The target is the protein-export chaperone SecB from Sphingobacteriaceae.

Target sequence: MQSASFQLRDYQFIKVDLNNSSIKNNDINISFDVAGIYFPQKNNYELTFKSSARSEGEEMSFISVTCLANFSFDNVGSLEEIPDYFYQNAIAIVFPYLRAFISLITTQANVRPVILPTLNLSQLTTPLKGNTTTQSN

Starting minibinder sequence: QEEKKLGENPFKLRLDYNMKGKFRATLYDENDNIIAQTGWVDQKTGKILDSESVKFGNPEELWKEFSEKYPGSDNAEDVIKFLVEKYLN

Structure prediction before any mutation:
Amino acid sequence: MQSASFQLRDYQFIKVDLNNSSIKNNDINISFDVAGIYFPQKNNYELTFKSSARSEGEEMSFISVTCLANFSFDNVGSLEEIPDYFYQNAIAIVFPYLRAFISLITTQANVRPVILPTLNLSQLTTPLKGNTTTQSN
Amino acid sequence: QEEKKLGENPFKLRLDYNMKGKFRATLYDENDNIIAQTGWVDQKTGKILDSESVKFGNPEELWKEFSEKYPGSDNAEDVIKFLVEKYLN
Repeated sequence: MQSASFQLRDYQFIKVDLNNSSIKNNDINISFDVAGIYFPQKNNYELTFKSSARSEGEEMSFISVTCLANFSFDNVGSLEEIPDYFYQNAIAIVFPYLRAFISLITTQANVRPVILPTLNLSQLTTPLKGNTTTQSN
Repeated sequence: QEEKKLGENPFKLRLDYNMKGKFRATLYDENDNIIAQTGWVDQKTGKILDSESVKFGNPEELWKEFSEKYPGSDNAEDVIKFLVEKYLN
């Protein structure tokens, strides 16, 4: 009867790198990396959501942040039972926190404020699902 | 901190977004060489306007393989699916 359900339990920003010397007067490119770990014993999912910004043409980002977010499942018994809509929704739930944190850091550091754009979040869903592993404990 | 396996995927898929409303997906190998890149395409649609919008590091092999799996595709999201299927899974 009930489809699989999930809930965000907590999140943490576990790494922040800020390098003002890498900022140039160029266009800014924003990068995203997503990965996940499914823990079947606890029926928990850990999303790692990383974002970086760099001036176009520069290899070193002037800001990079990494967020870990933990979700719990109901009605999921294995990695294969995680519904595809979870990946998109998990990204959508965490993205506003990531966006706000980057904006806060860049504003408080008195560098050019970086506001993450509105995204087609479906573009990250396939990479997240493909970069999800299982960890037994 | 114990990584259960050293087997993190040696390939990395990165999505980039610029301020002109475009995005690009890039697949790197373990040595940070680019294996495939979609070029900059419209973020909202993902539409590939011509064949030069997608570059494979080995274009003769990868382009043929992609075209077989996704015949007639004009969308960067299909390229992302192809790369995930081939290199991440």

Every structure and binding outcome described here comes from computation rather than experiment.

## Design 1: F23L

The substitution F23L alters the binder's second strand, where Phe23 rests against target Gln123. Computationally, this design binds less well than the parent sequence, meaning the best design so far. Leu23 still meets Gln123, but binder Glu77 no longer does, suggesting that the larger ring helps organize the packing around this glutamine.

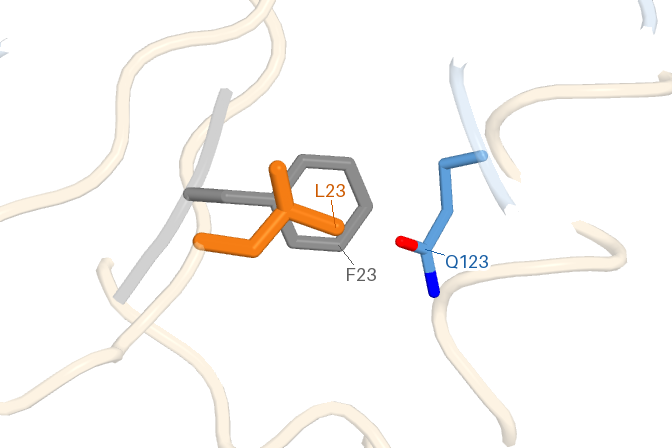
F23L beside target Gln123, with the old side chain in gray, the new one in orange and target residues in blue. In every panel, a dashed line is a polar contact in that particular model; the text counts only contacts that most of the models share.

## Design 2: L88S

Leu88, in the binder's second helix, only grazes target Gly130. On evaluation, L88S is predicted to bind more weakly than the parent sequence. Ser88 actually sits against Gly130, so the contacts do not explain the loss; a small polar residue may support the helix less well.

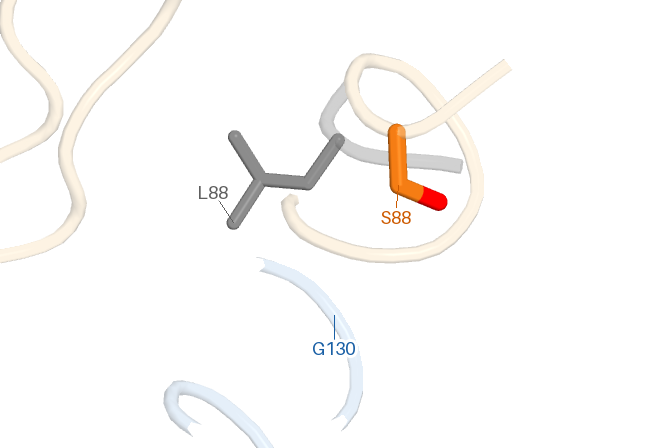
L88S near target Gly130.

## Design 3: K20R

Binder Lys20 lies in a loop, just within reach of target Asp27. Should K20R be made, recognition of the target is expected to remain about the same. Arg20 forms salt bridges with target Asp27 and Glu56, but competition from water probably offsets their value. Like any neutral or harmful substitution, it is not carried forward.

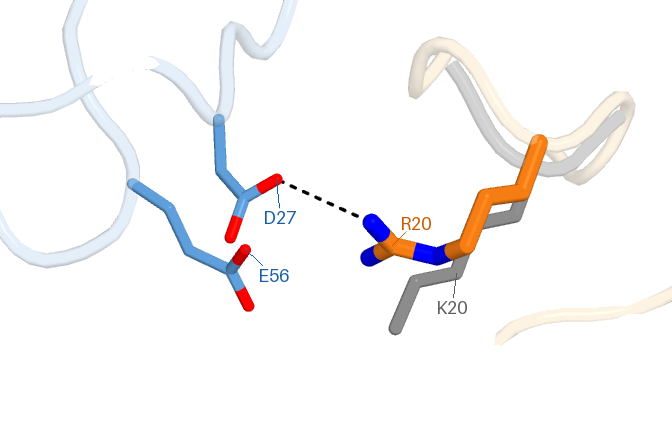
K20R with target Asp27 and Glu56.

## Design 4: K44I

K44I replaces a binder loop lysine that has no persistent contact with SecB. The predicted verdict on this variant is neutral for binding. Ile44 merely brushes target Asn120, and presumably buries too little of its hydrophobic surface to matter.

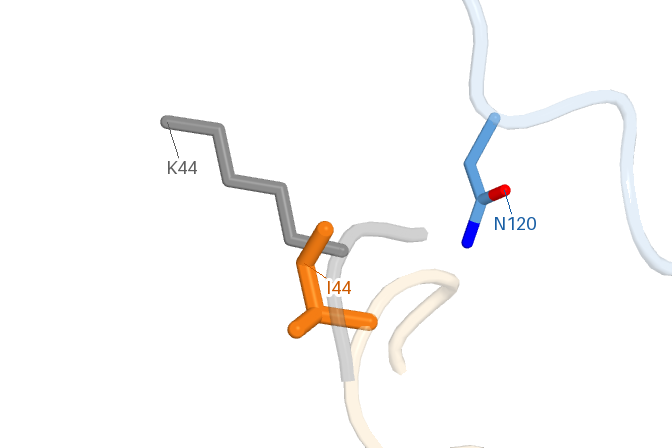
K44I near target Asn120.

## Design 5: R14L

Arg14, on the binder's first strand, lies against target Ser31 and near the like charge of target Arg54. The modelled effect of R14L on binding is neutral, and arginine stays.

Leu14 keeps the Ser31 contact, and binder Lys12 now reaches target Asp33. However, binder Arg24 approaches Arg54 and binder Glu77 leaves target Gln123, which may cancel any benefit of removing the original repulsion.

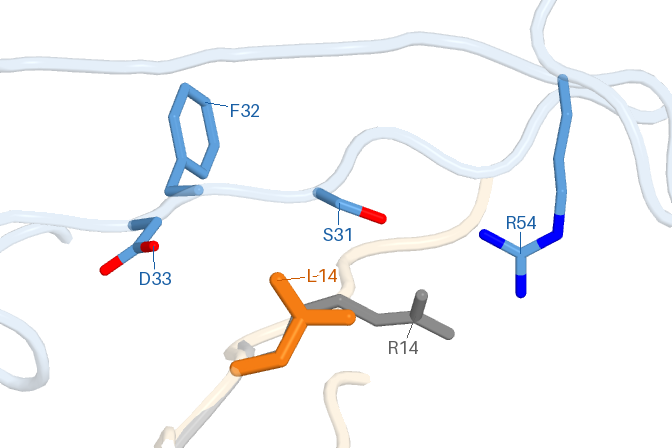
R14L among target Ser31, Phe32, Asp33 and Arg54.

## Design 6: N89K

The binder's C-terminal Asn89 makes only glancing contact with target Gly130. In the computation, the design carrying N89K binds comparably to the parent sequence. Lys89 is just as loosely associated with Gly130, and its charge appears to find no partner.

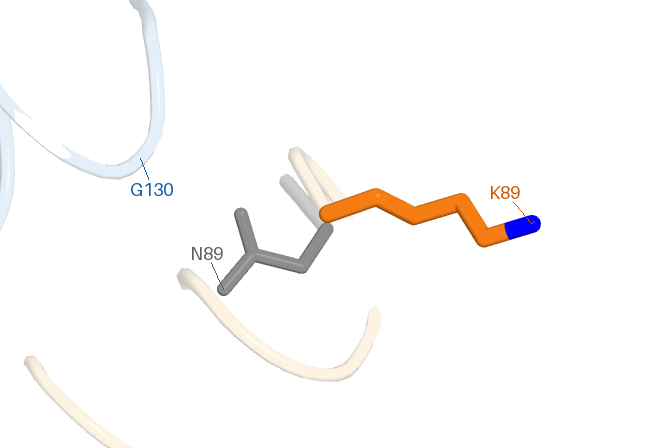
N89K near target Gly130.

## Design 7: L15D

Leu15, in the binder's first strand, hydrogen-bonds backbone to backbone with target Phe32 while nestling against target Gln123 and Leu124. When L15D is evaluated, predicted binding is far weaker than for the parent sequence.

No reliable bound arrangement emerges, so new contacts cannot be assigned. A likely cause is the cost of stripping water from a carboxylate in a largely nonpolar site, compounded by aspartate's poor fit to strands.

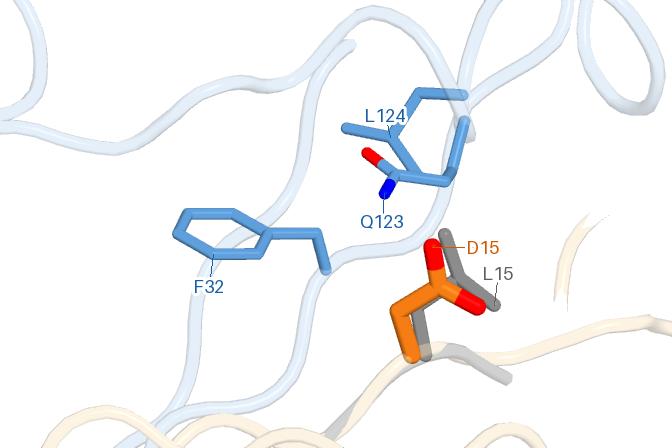
L15D with target Phe32, Gln123 and Leu124.

## Design 8: Y17R

On the same binder strand, Tyr17 pairs its backbone with target Ile30, leans on target Phe32 and Leu119, and hydrogen-bonds to target Gln123. Should Y17R be made, recognition is expected to deteriorate sharply. The complex can no longer be modelled with confidence. A flexible, charged side chain is probably a poor replacement for an aromatic ring on this hydrophobic surface.

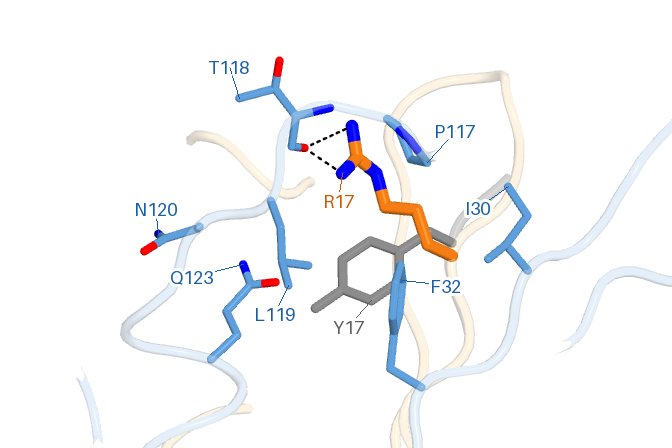
Y17R amid target residues including Ile30, Phe32, Leu119 and Gln123.

## Design 9: L13E

L13E places an acid in the binder's first strand, where Leu13 covers target Pro127. This variant is predicted to be destabilizing for binding. Glu13 holds no lasting contact with SecB, and target Gln123 loses its hydrogen bonds with binder Tyr17 and Gln43 as well as its packing with Glu77. Leucine against the proline ring may therefore help seat the neighboring interface.

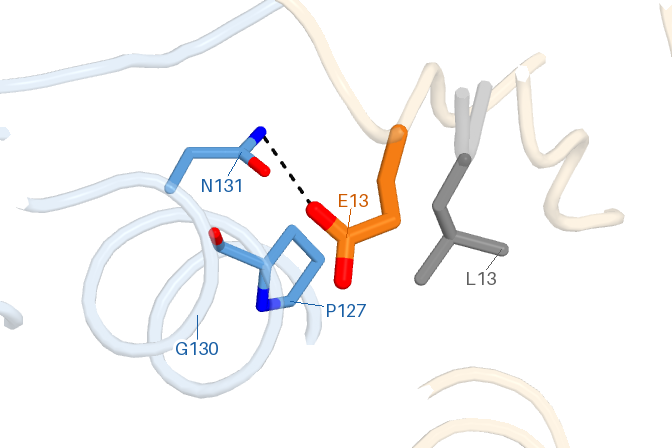
L13E with target Pro127, Gly130 and Asn131.

## Design 10: E2T

Glu2, in the binder's N-terminal loop, scarcely reaches target Gln135. The computed effect of E2T on binding is neutral. Thr2 has no consistent target contact, which suggests that the position is peripheral. The parent sequence is still the starting one.

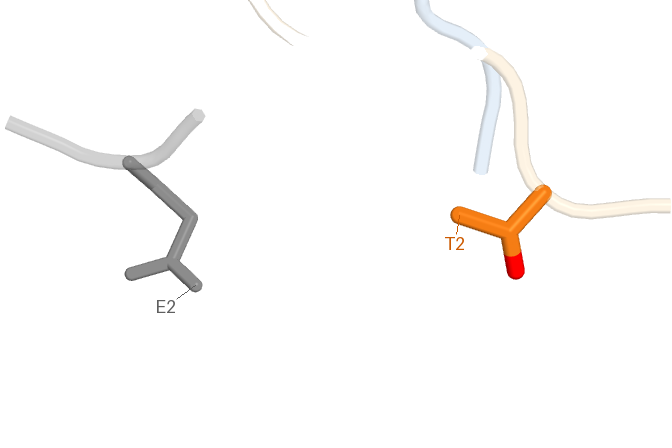
E2T, with the old binder laid onto the new pose and no target residue close enough to draw.

## Design 11: R14I

R14I again replaces the binder arginine that contacts target Ser31 and sits near target Arg54. Computationally, this design binds better than the parent sequence, and it becomes the new parent.

Ile14 settles against target Asp33, while binder Arg24 again comes near Arg54. Charge removal alone is an unlikely explanation, since leucine brings no gain. Isoleucine branches at its β-carbon, a shape that favors extended backbones and may steady the strand that pairs with SecB.

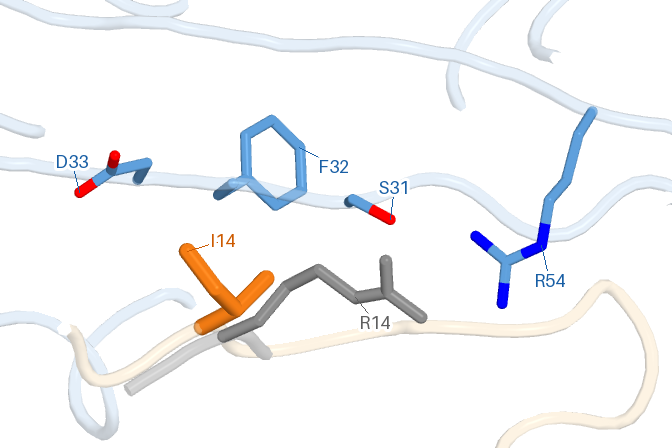
R14I among target Ser31, Phe32, Asp33 and Arg54.

## Design 12: I14K

I14K restores a positive charge where binder Ile14 meets target Asp33. Once evaluated, this design is predicted to bind more weakly than the parent sequence, so isoleucine remains. Lys14 also contacts Asp33, but a salt bridge between binder Asp16 and target Arg54 disappears. Lysine plausibly disturbs the local charge pairing while giving up the benefit of β-branching.

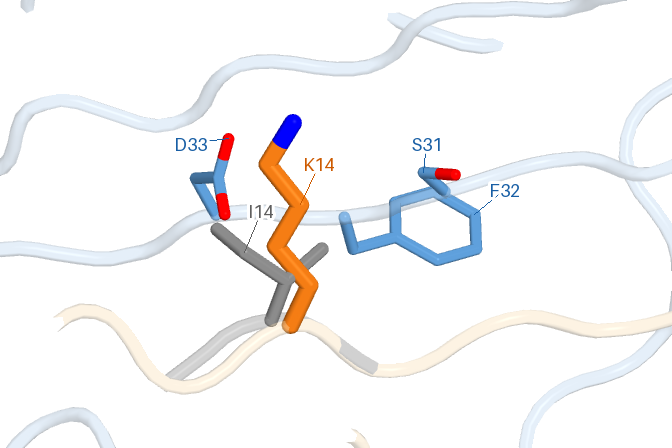
I14K with target Ser31, Phe32 and Asp33.

## Design 13: Y17G

In the current parent, binder Tyr17 contacts target Phe32, Leu119 and Leu121 and hydrogen-bonds with Gln123 and the Ile30 backbone. Should Y17G be made, predicted recognition deteriorates.

Gly17 preserves only the backbone bond, and binder Glu77 parts from Gln123. New contacts of binder Leu15 and Asp16, with target Pro127 and Ser31 respectively, do not compensate. Together with Y17R, this implies that the ring itself contributes, and that a misplaced charge may cost more than an empty space.

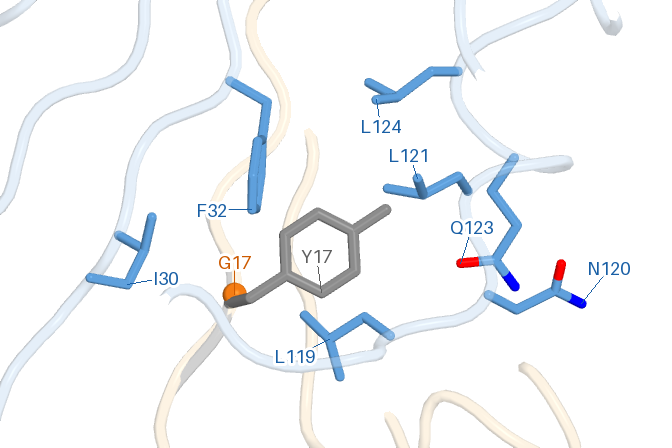
Y17G amid target residues including Ile30, Phe32, Leu119, Leu121 and Gln123.

## Design 14: L15V

L15V shortens the binder leucine that pairs with the backbone of target Phe32 and touches target Gln123 and Leu124. The computed verdict is that this substitution stabilizes binding, and it joins R14I in the parent sequence.

Val15 retains the backbone bond and the Leu124 contact but releases Gln123. Binder Gln43 trades a backbone hydrogen bond to Gln123 for a side-chain one, and binder Glu77 leaves Gln123 to hydrogen-bond with target Thr126. Unlike aspartate, valine is nonpolar and favors strands, and its smaller size may let these polar neighbors rearrange.

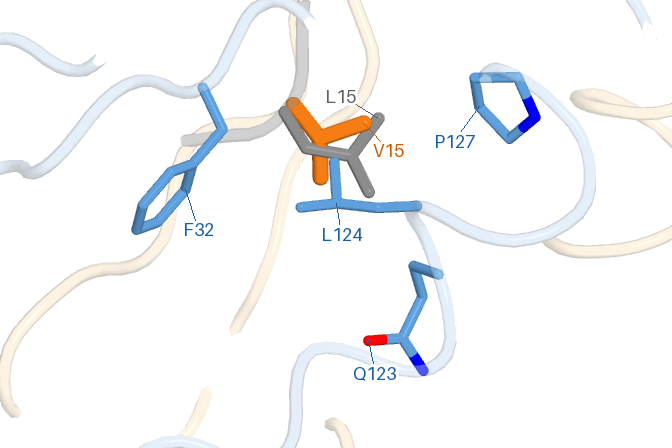
L15V with target Phe32, Gln123, Leu124 and Pro127.

## Design 15: I80Q

Ile80, in the binder's second helix, fits against target Gln123, Thr126 and Pro127. The predicted effect of I80Q on binding is detrimental.

Gln80 keeps Thr126 and Pro127 but loses Gln123. Binder Tyr17 gives up target Leu121 and shifts its hydrogen bond from Gln123 to the backbone of target Asn120, while binder Gln43 switches to backbone bonds with Asn120 and Gln123. A compact hydrophobic residue seems to hold this network in a better arrangement.

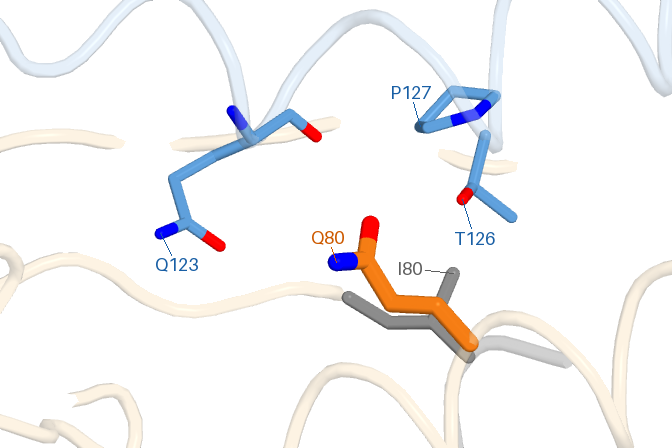
I80Q with target Gln123, Thr126 and Pro127.

## Design 16: L88F

L88F enlarges the binder helix residue that skims target Gly130. Computationally, this design binds comparably to the parent sequence, and leucine is retained. Phe88 lies against target Gly130 and Asn131, but binder Glu77 loses its hydrogen bond to target Thr126, possibly an even trade. Given the serine result, hydrophobic character may matter more here than added contact.

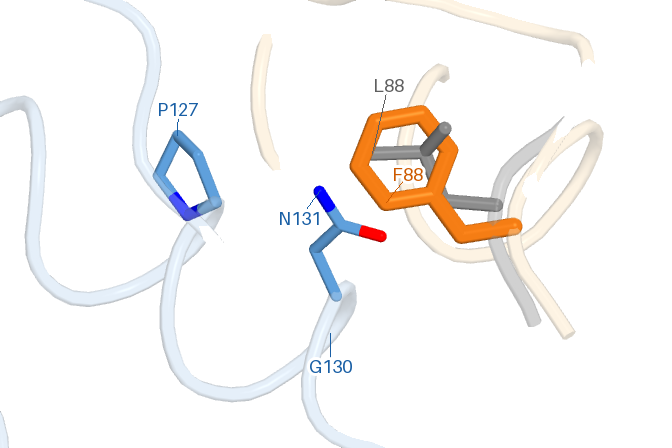
L88F with target Pro127, Gly130 and Asn131.

## What SecB favors in a binder

The best design overall is design 14, which carries R14I and L15V: QEEKKLGENPFKLIVDYNMKGKFRATLYDENDNIIAQTGWVDQKTGKILDSESVKFGNPEELWKEFSEKYPGSDNAEDVIKFLVEKYLN

It is predicted to bind far better than the starting minibinder, and its interface is modelled with confidence.

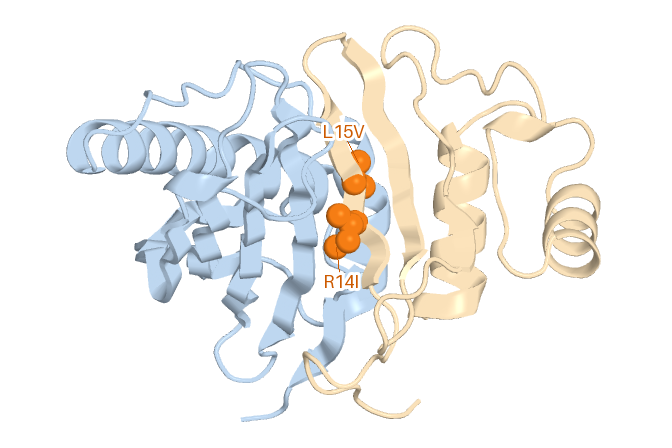
The final complex, with SecB in pale blue, the binder in pale orange and the side chains changed by R14I and L15V as orange spheres.

The predictions favor a binder strand that pairs with the backbone of target Phe32 and Ile30 through positions 15 and 17. Among the residues tried, this strand does best with leucine at 13 against target Pro127, β-branched isoleucine at 14 beside Asp33, and valine at 15 against Leu124. Position 17 favors tyrosine, which both covers target Phe32 and Leu121 and hydrogen-bonds to Gln123.

The binder's second helix supplies another contact surface, favoring hydrophobic Ile80 against target Gln123, Thr126 and Pro127, and a large nonpolar residue at 88. On the second strand, aromatic Phe23 is preferred to leucine beside target Gln123.

The predictions argue most strongly against aspartate at binder position 15 and arginine at 17, and also against glutamate at 13, lysine at 14, glycine at 17 and the polar residues tried at 80 and 88. Substitutions at loop positions 2, 20, 44 and 89 leave modelled binding essentially unchanged, even when they add salt bridges. The predicted gains come from compact, β-branched hydrophobic side chains on the pairing strand.